User: The target is a GAF domain-containing protein from Halomonadaceae.

Target sequence: MVKGEQARLRALRQLALLDTPPEERFDRIARLAIQFFGVEAALVTLVDEDRQWFKSRQGIELTQTCRTESFCAHAIQGEGIFEIEDASQDSRFKDFVLVKAHQGIRFYAGVPMTTTNGFKVGTFCLIDSVPRRLNEQQRQVLRDLAACAEDEINRSHSKHCLDNAK

Starting binder: MRHRRRSREAEEFEEEWKAVIKNKEAQEILYEMEEAIDEGDEEEFQELLKKFNKLLQKLEEEGQKEQASKIIQFMMYLLREFLRQR

The predicted pose of the binder on its target:
């Protein structure tokens, strides 16, 4: 097991988000992202020990994949936007099942979401079956939407945020 | 549901972006986004985001990066406002 990975997994599990029902607070962000970017899907992903699990999965039907077939597992190893313009031309990813599939994944852009104690537990990400390249304005919007999703994963079970009376 | 702005905060926000945003199309979209927030109209809000993306692409092609950045700041403020309503 990689050093520091156990601490990351503990931080992820402390969020208490894995295997929970869909929640509008994440789904709204993903829906708005799809409309702004015009992409096929937007996701809030969590990278578990052996899988990536989708807390929000707007535009796709998969609920999870194995970790070895995950762009998000690569994205959480770095900083900022992890962007793949065309996965079918990338030696790291061209042989992934979801890239080789009919109308498979081509474009990926993901931003790590970090817990308050500093662990990258997943991403807010965009995917599309056509190649794309984000310009700087789009990258700024993606960073901002990812910050919204990051705020939501770090929001504890506070009923006050959902019950906010005027 | 009334379409007119009622809040001092909304009027102050409009004064701020009108002072900064020169592009008239951006101003119209921002105004319509405020209305969509007031009405809770997500479908309209989504359509306005599509329009913003197209406008931002035009501004980049025209070399107007500073205006595009300012427009994004106000767009994101309204987007966060919309997210808070739910």
């Amino acid at each position: 097991m990689v050093k520091g990975e156990q601490a990351r997994l503990r931080a992820l599990r402390q969020l208490a988000l894995l295997d929970t029902p869909p929640e509008e607070r994440f789904d709204r962000i993903a829906r708005l992202a799809i409309q702004f970017f015009g992409v096929e899907a937007a996701l809030v992903t969590l990278v578990d020990e052996d899988r990536q699990w989708f807390k929000s999965r707007q535009g796709i039907e998969l609920t999870q994949t194995c970790r070895t077939e995950s762009f998000c597992a690569h994205a959480i190893q770095g900083e900022g936007i992890f962007e793949i313009e065309d996965a079918s031309q990338d030696s790291r990813f061209k042989d992934f099942v979801l890239v080789k599939a009919h109308q498979g994944i081509r474009f990926y852009a993901g931003v790590p979401m970090t817990t308050t104690n500093g662990f990258k537990v997943g991403t807010f990400c965009l995917i599309d079956s056509v190649p794309r390249r984000l310009n700087e304005q789009q990258r700024q919007v993606l960073r901002d939407l990812a910050a919204c999703a990051e705020d939501e994963i770090n929001r504890s079970h506070s009923k006050h945020c959902l019950d906010n009376a005027k | 549901m009334r379409h007119r702005r009622r809040s001092r905060e909304a009027e102050e926000f409009e004064e701020e972006w009108k002072a900064v945003i020169k592009n008239k199309e951006a101003q119209e979209i921002l105004y319509e986004m405020e209305e969509a927030i007031d009405e809770g109209d997500e479908e309209e809000f989504q359509e306005l985001l599509k329009k913003f993306n197209k406008l931002l692409q035009k501004l980049e092609e025209e070399g107007q990066k500073e205006q595009a950045s300012k427009i994004i700041q106000f767009m994101m403020y309204l987007l966060r406002e919309f997210l808070r309503q739910r």

Advisor: All structures and binding effects here are computed, not measured, and may be mistaken.

User: What does L79Q+L83F do in the first trial?

Advisor: In binder helix 4, L79 touches target L32 and L145, and L83 touches target R28, I29, L32 and C148. The pair ranks far worse. The binder is modelled in a different pose, with both new residues against target T63. A polar group and a bulky ring may fit the original greasy patch poorly.

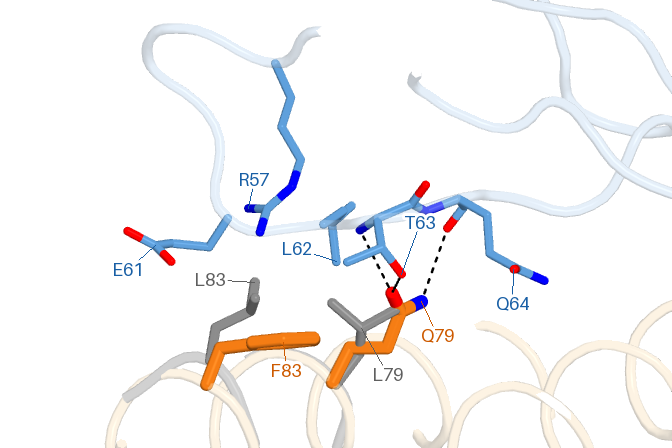
L79Q and L83F near target L62, T63 and Q64, with the old binder overlaid on the new pose; old side chains are gray, new ones orange and target residues blue. Dashes in these pictures mark polar contacts in a single prediction; a bond that most other predictions lack is treated as absent in the text.

User: And Q46T+A68Q?

Advisor: Q46, in binder helix 3, rests on target Q35, and A68, in helix 4, on target Q137. This is expected to hurt badly. T46 still reaches Q35, but Q68 only grazes Q137, and binder E60 stops packing against target N135. Glutamine may be too long for alanine's spot.

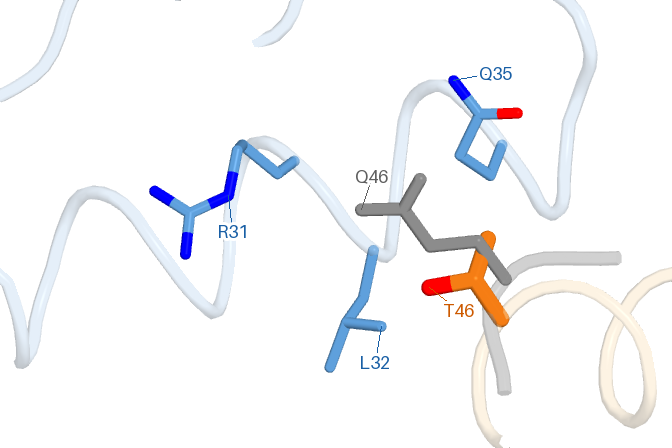
Q46T beside target R31, L32 and Q35.

User: What about M75V+F82D?

Advisor: Binder M75 lies against target F36 and V141, while F82 leans on target R28 and hydrogen-bonds to it through the backbone. The variant ranks far worse, with no reliable placement. Both swaps remove nonpolar bulk, which aspartate's attraction to arginine may not repay.

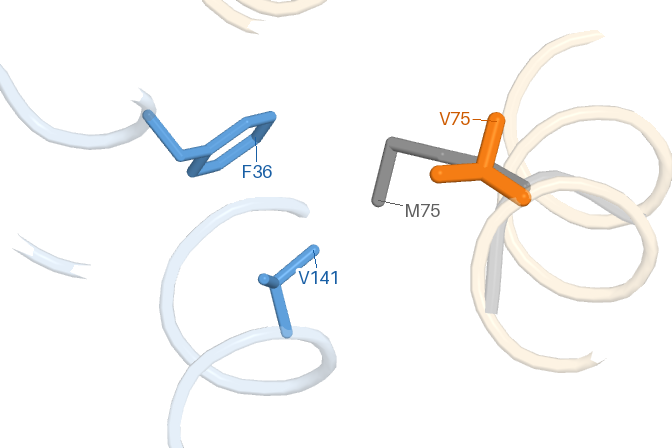
M75V near target F36 and V141, overlaid on the earlier pose.

User: How does F45L+L83V fare?

Advisor: Binder F45, in helix 3, shares target L32 with L83. The ranking is about unchanged, so the starting design remains the current lead. L45 keeps L32, and V83 keeps target R28 and I29. Binder L79 loses its contacts, but F82 reaches L32 and R80 forms a salt bridge with target D144, perhaps compensating.

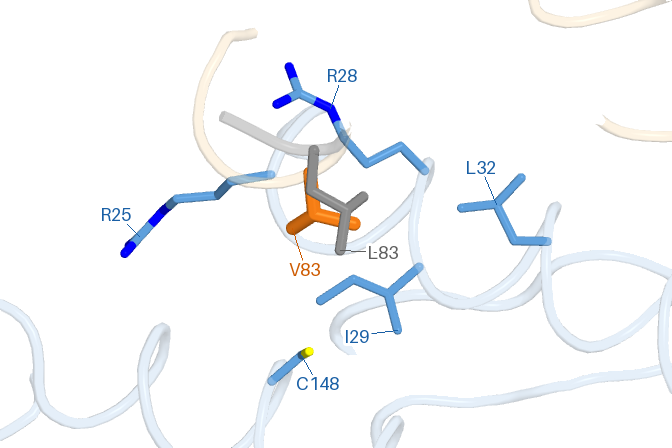
L83V among target R28, I29, L32 and C148.

User: What happens with L56N+E60W?

Advisor: In binder helix 3, L56 touches target F36, and E60 hydrogen-bonds to N135 in a target loop. The swaps are expected to hurt greatly, and the pose becomes uncertain. Asparagine probably covers F36 poorly, and tryptophan may crowd the loop.

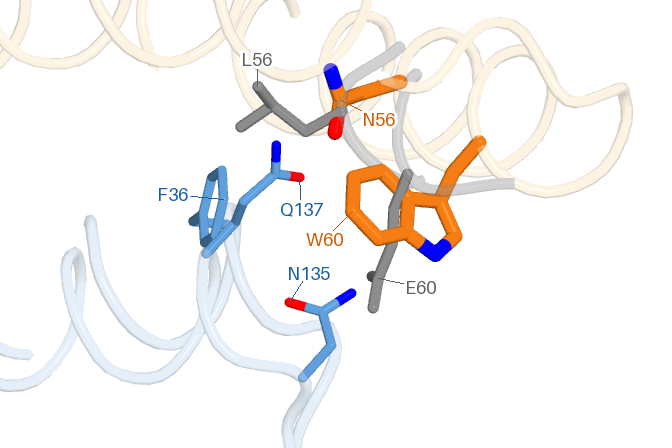
L56N and E60W near target F36, N135 and Q137.

User: And M75Y+M76R?

Advisor: Binder M75 contacts target F36 and V141, and its neighbor M76 contacts target D144. This ranks far worse, without a dependable pose. Arginine could in principle pair with D144, but the two larger, more polar side chains may not fit beside V141.

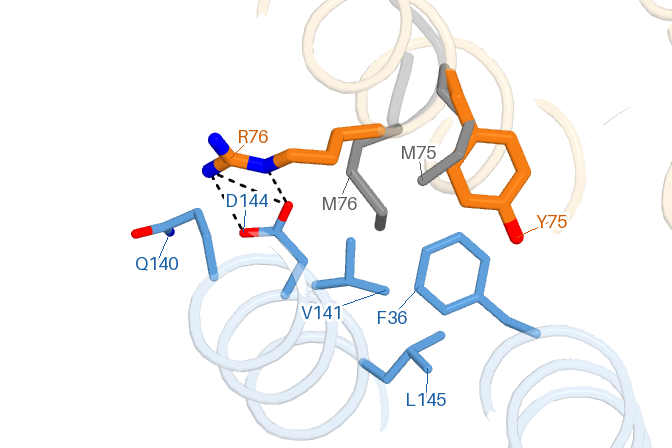
M75Y and M76R near target F36, V141, D144 and L145.

User: What does L56I+A68L give?

Advisor: Binder L56 sits on target F36 and A68 on target Q137. The pair ranks worse. I56 keeps F36, and both new residues touch Q137. Binder N53 gains a hydrogen bond to target Q138, but F45 leaves target L32. Extra bulk at this end may tilt the binder away at the other.

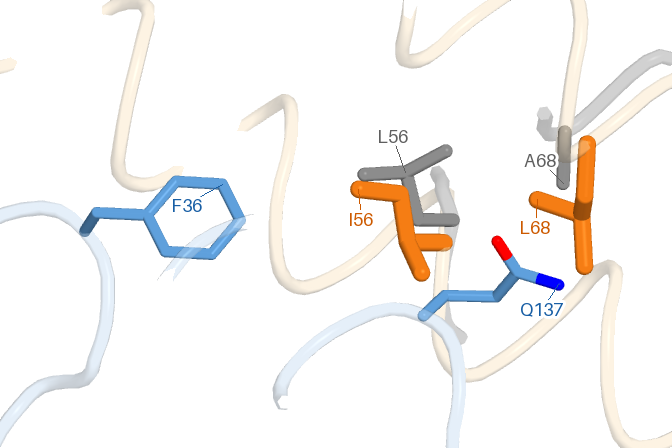
L56I and A68L beside target F36 and Q137.

User: How about L49E+R86E?

Advisor: L49, in binder helix 3, covers target L32 and F36, while R86, at the binder's tail, just brushes target R28. These are expected to hurt severely, and no convincing complex emerges. Burying a charge against L32 and F36 is the likelier cost.

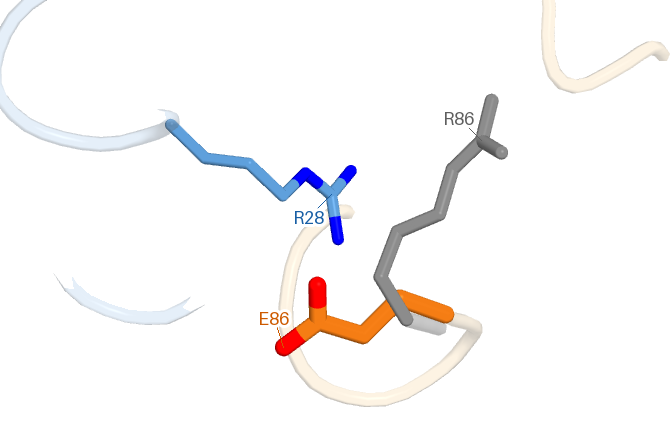
R86E near target R28, overlaid on the earlier pose.

User: And A68Y+M76F?

Advisor: Binder A68 meets target Q137, and M76 meets target D144. The result ranks far worse. Y68 hydrogen-bonds to target N135, and F76 spreads over target F36, V141, D144 and L145. However, binder F45, K50 and N53 lose packing, suggesting that the rings displace helix 3.

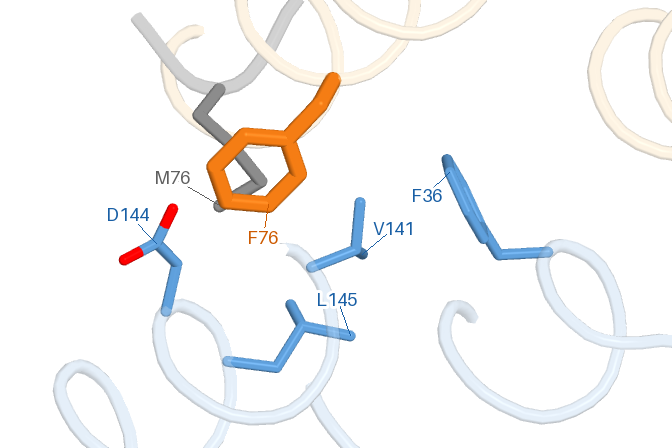
M76F among target F36, V141, D144 and L145.

User: What comes of N53W+E60N?

Advisor: N53, in binder helix 3, touches target F36 and hydrogen-bonds to its backbone, while E60 bonds to target N135. The pair is expected to hurt a lot, leaving the binder's position unresolved. Tryptophan may be too large beside F36, and asparagine too short for the loop.

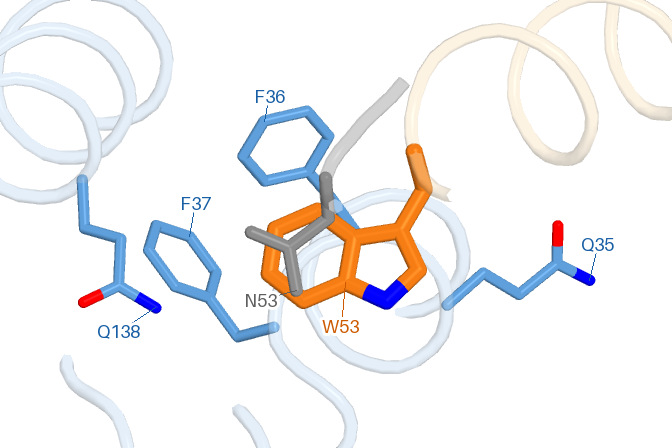
N53W near target Q35, F36, F37 and Q138.

User: What about K65Y+F82V?

Advisor: In binder helix 4, K65 hardly reaches target Q137, whereas F82 rests on target R28. This ranks far worse, and the docking is unreliable. As with F82D, losing the ring against arginine is a plausible cause, though neither swap appears alone.

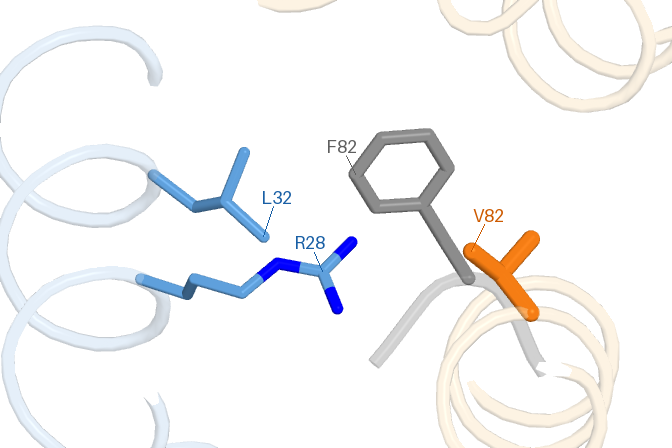
F82V near target R28 and L32, overlaid on the earlier pose.

User: And K50R+E60L?

Advisor: In binder helix 3, K50 hydrogen-bonds to target Q35 and E60 to target N135. The variant ranks far worse, with no trustworthy pose. Arginine keeps lysine's charge, so suspicion leans toward leucine in polar surroundings.

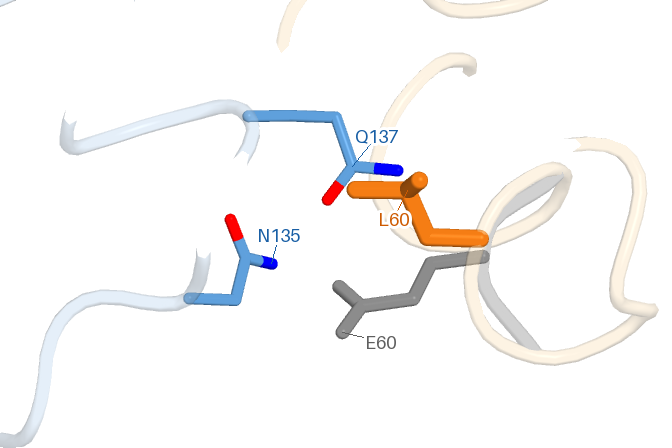
E60L near target N135 and Q137, overlaid on the earlier pose.

User: How does N53G+I72V do?

Advisor: Binder N53 bonds to the backbone of target F36, and I72, in helix 4, touches target Q137 and V141. The pair ranks better and becomes the current lead. G53 scarcely meets F36, V72 keeps V141, and binder M76 now reaches V141 too. Binder E60 loses its hydrogen bond but stays against target N135. Smaller side chains may let the helices settle more comfortably, though neither swap can claim the credit alone.

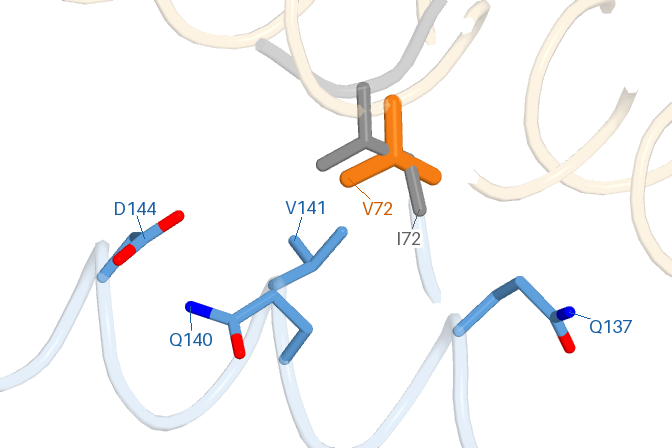
I72V beside target Q137, Q140, V141 and D144.

User: What does Q46M+M75F do to that design?

Advisor: Binder Q46 lies on target Q35, and M75 on target F36 and V141. These are expected to hurt substantially. M46 adds target L32, F75 keeps both partners, and binder L49 and F52 gain packing, so the contacts don't explain the drop. Position 75 may favor methionine's flexibility over rings or branching.

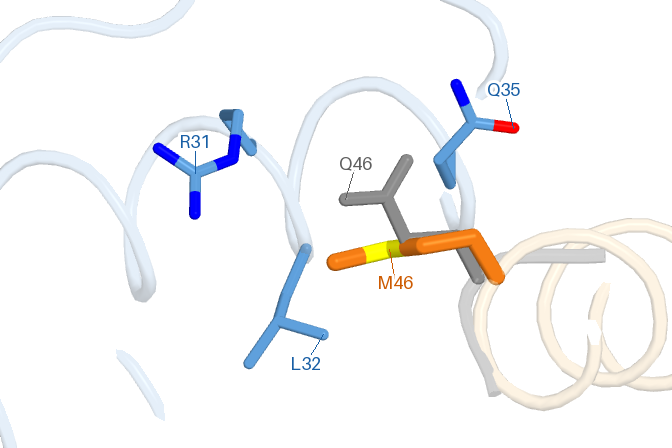
Q46M beside target R31, L32 and Q35.

User: And L49P+E60L?

Advisor: In the current lead, L49 touches target L32 and E60 touches target N135. This ranks far worse, with no settled pose. Proline probably disrupts helix 3, and leucine again faces a polar loop.

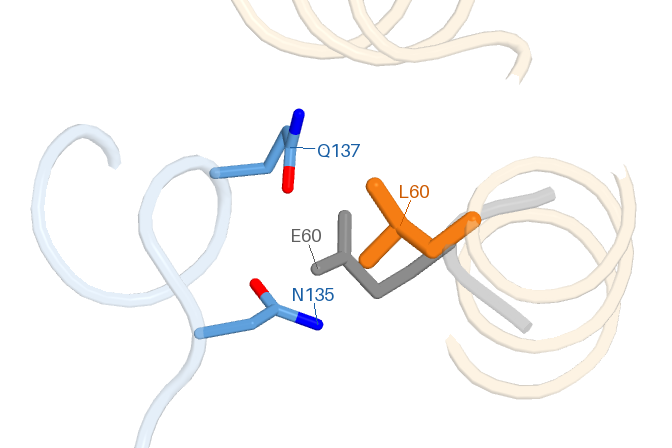
E60L near target N135 and Q137, overlaid on the earlier pose.

User: What about L49T+F52M?

Advisor: In binder helix 3, L49 rests on target L32, while F52 only skims target F36. The pair is expected to help and becomes the current lead. T49 touches target L32, Q35 and F36, while M52 still only skims F36. Binder E42 gains a salt bridge to target R28, and L79 loses target L145. Small, uncharged threonine may suit this border between greasy and polar surface, though M52 could contribute too.

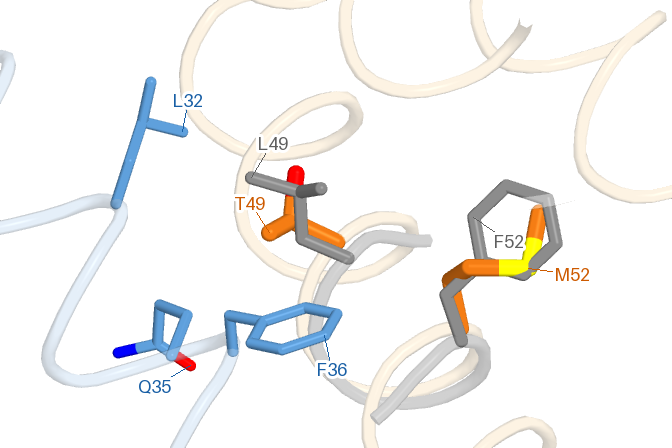
L49T and F52M beside target L32, Q35 and F36.

User: Which design is best overall, and what does this target want?

Advisor: The best carries L49T+F52M+N53G+I72V. It ranks far better than the start, and its interface is predicted with confidence.

Final binder: MRHRRRSREAEEFEEEWKAVIKNKEAQEILYEMEEAIDEGDEEEFQELTKKMGKLLQKLEEEGQKEQASKIVQFMMYLLREFLRQR

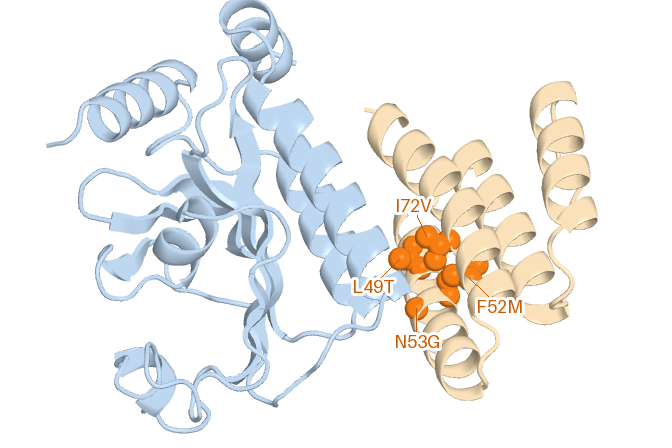
The final complex, with the target pale blue, the binder pale orange and the changed side chains as orange spheres.

The predictions favor nonpolar cover of target I29, L32, F36 and V141, supplied by binder F45, L56, V72, M75, M76, L79 and L83. Leucine at 45 with valine at 83 appears tolerated. They also favor small residues at binder 49, 53, 68 and 72, and the F82 ring against target R28.

Around the edge, they favor polar partners: binder Q46 and K50 by target Q35, E60 by target N135, and salt bridges from binder E42 to target R28 and binder R80 to target D144.

They disfavor charge or proline at binder 49, rings at 53, 75, 76 or 83, enlarging A68 and replacing E60. Because the swaps come in pairs, each single-position lesson is an inference, and added contacts alone do not mean stronger predicted binding.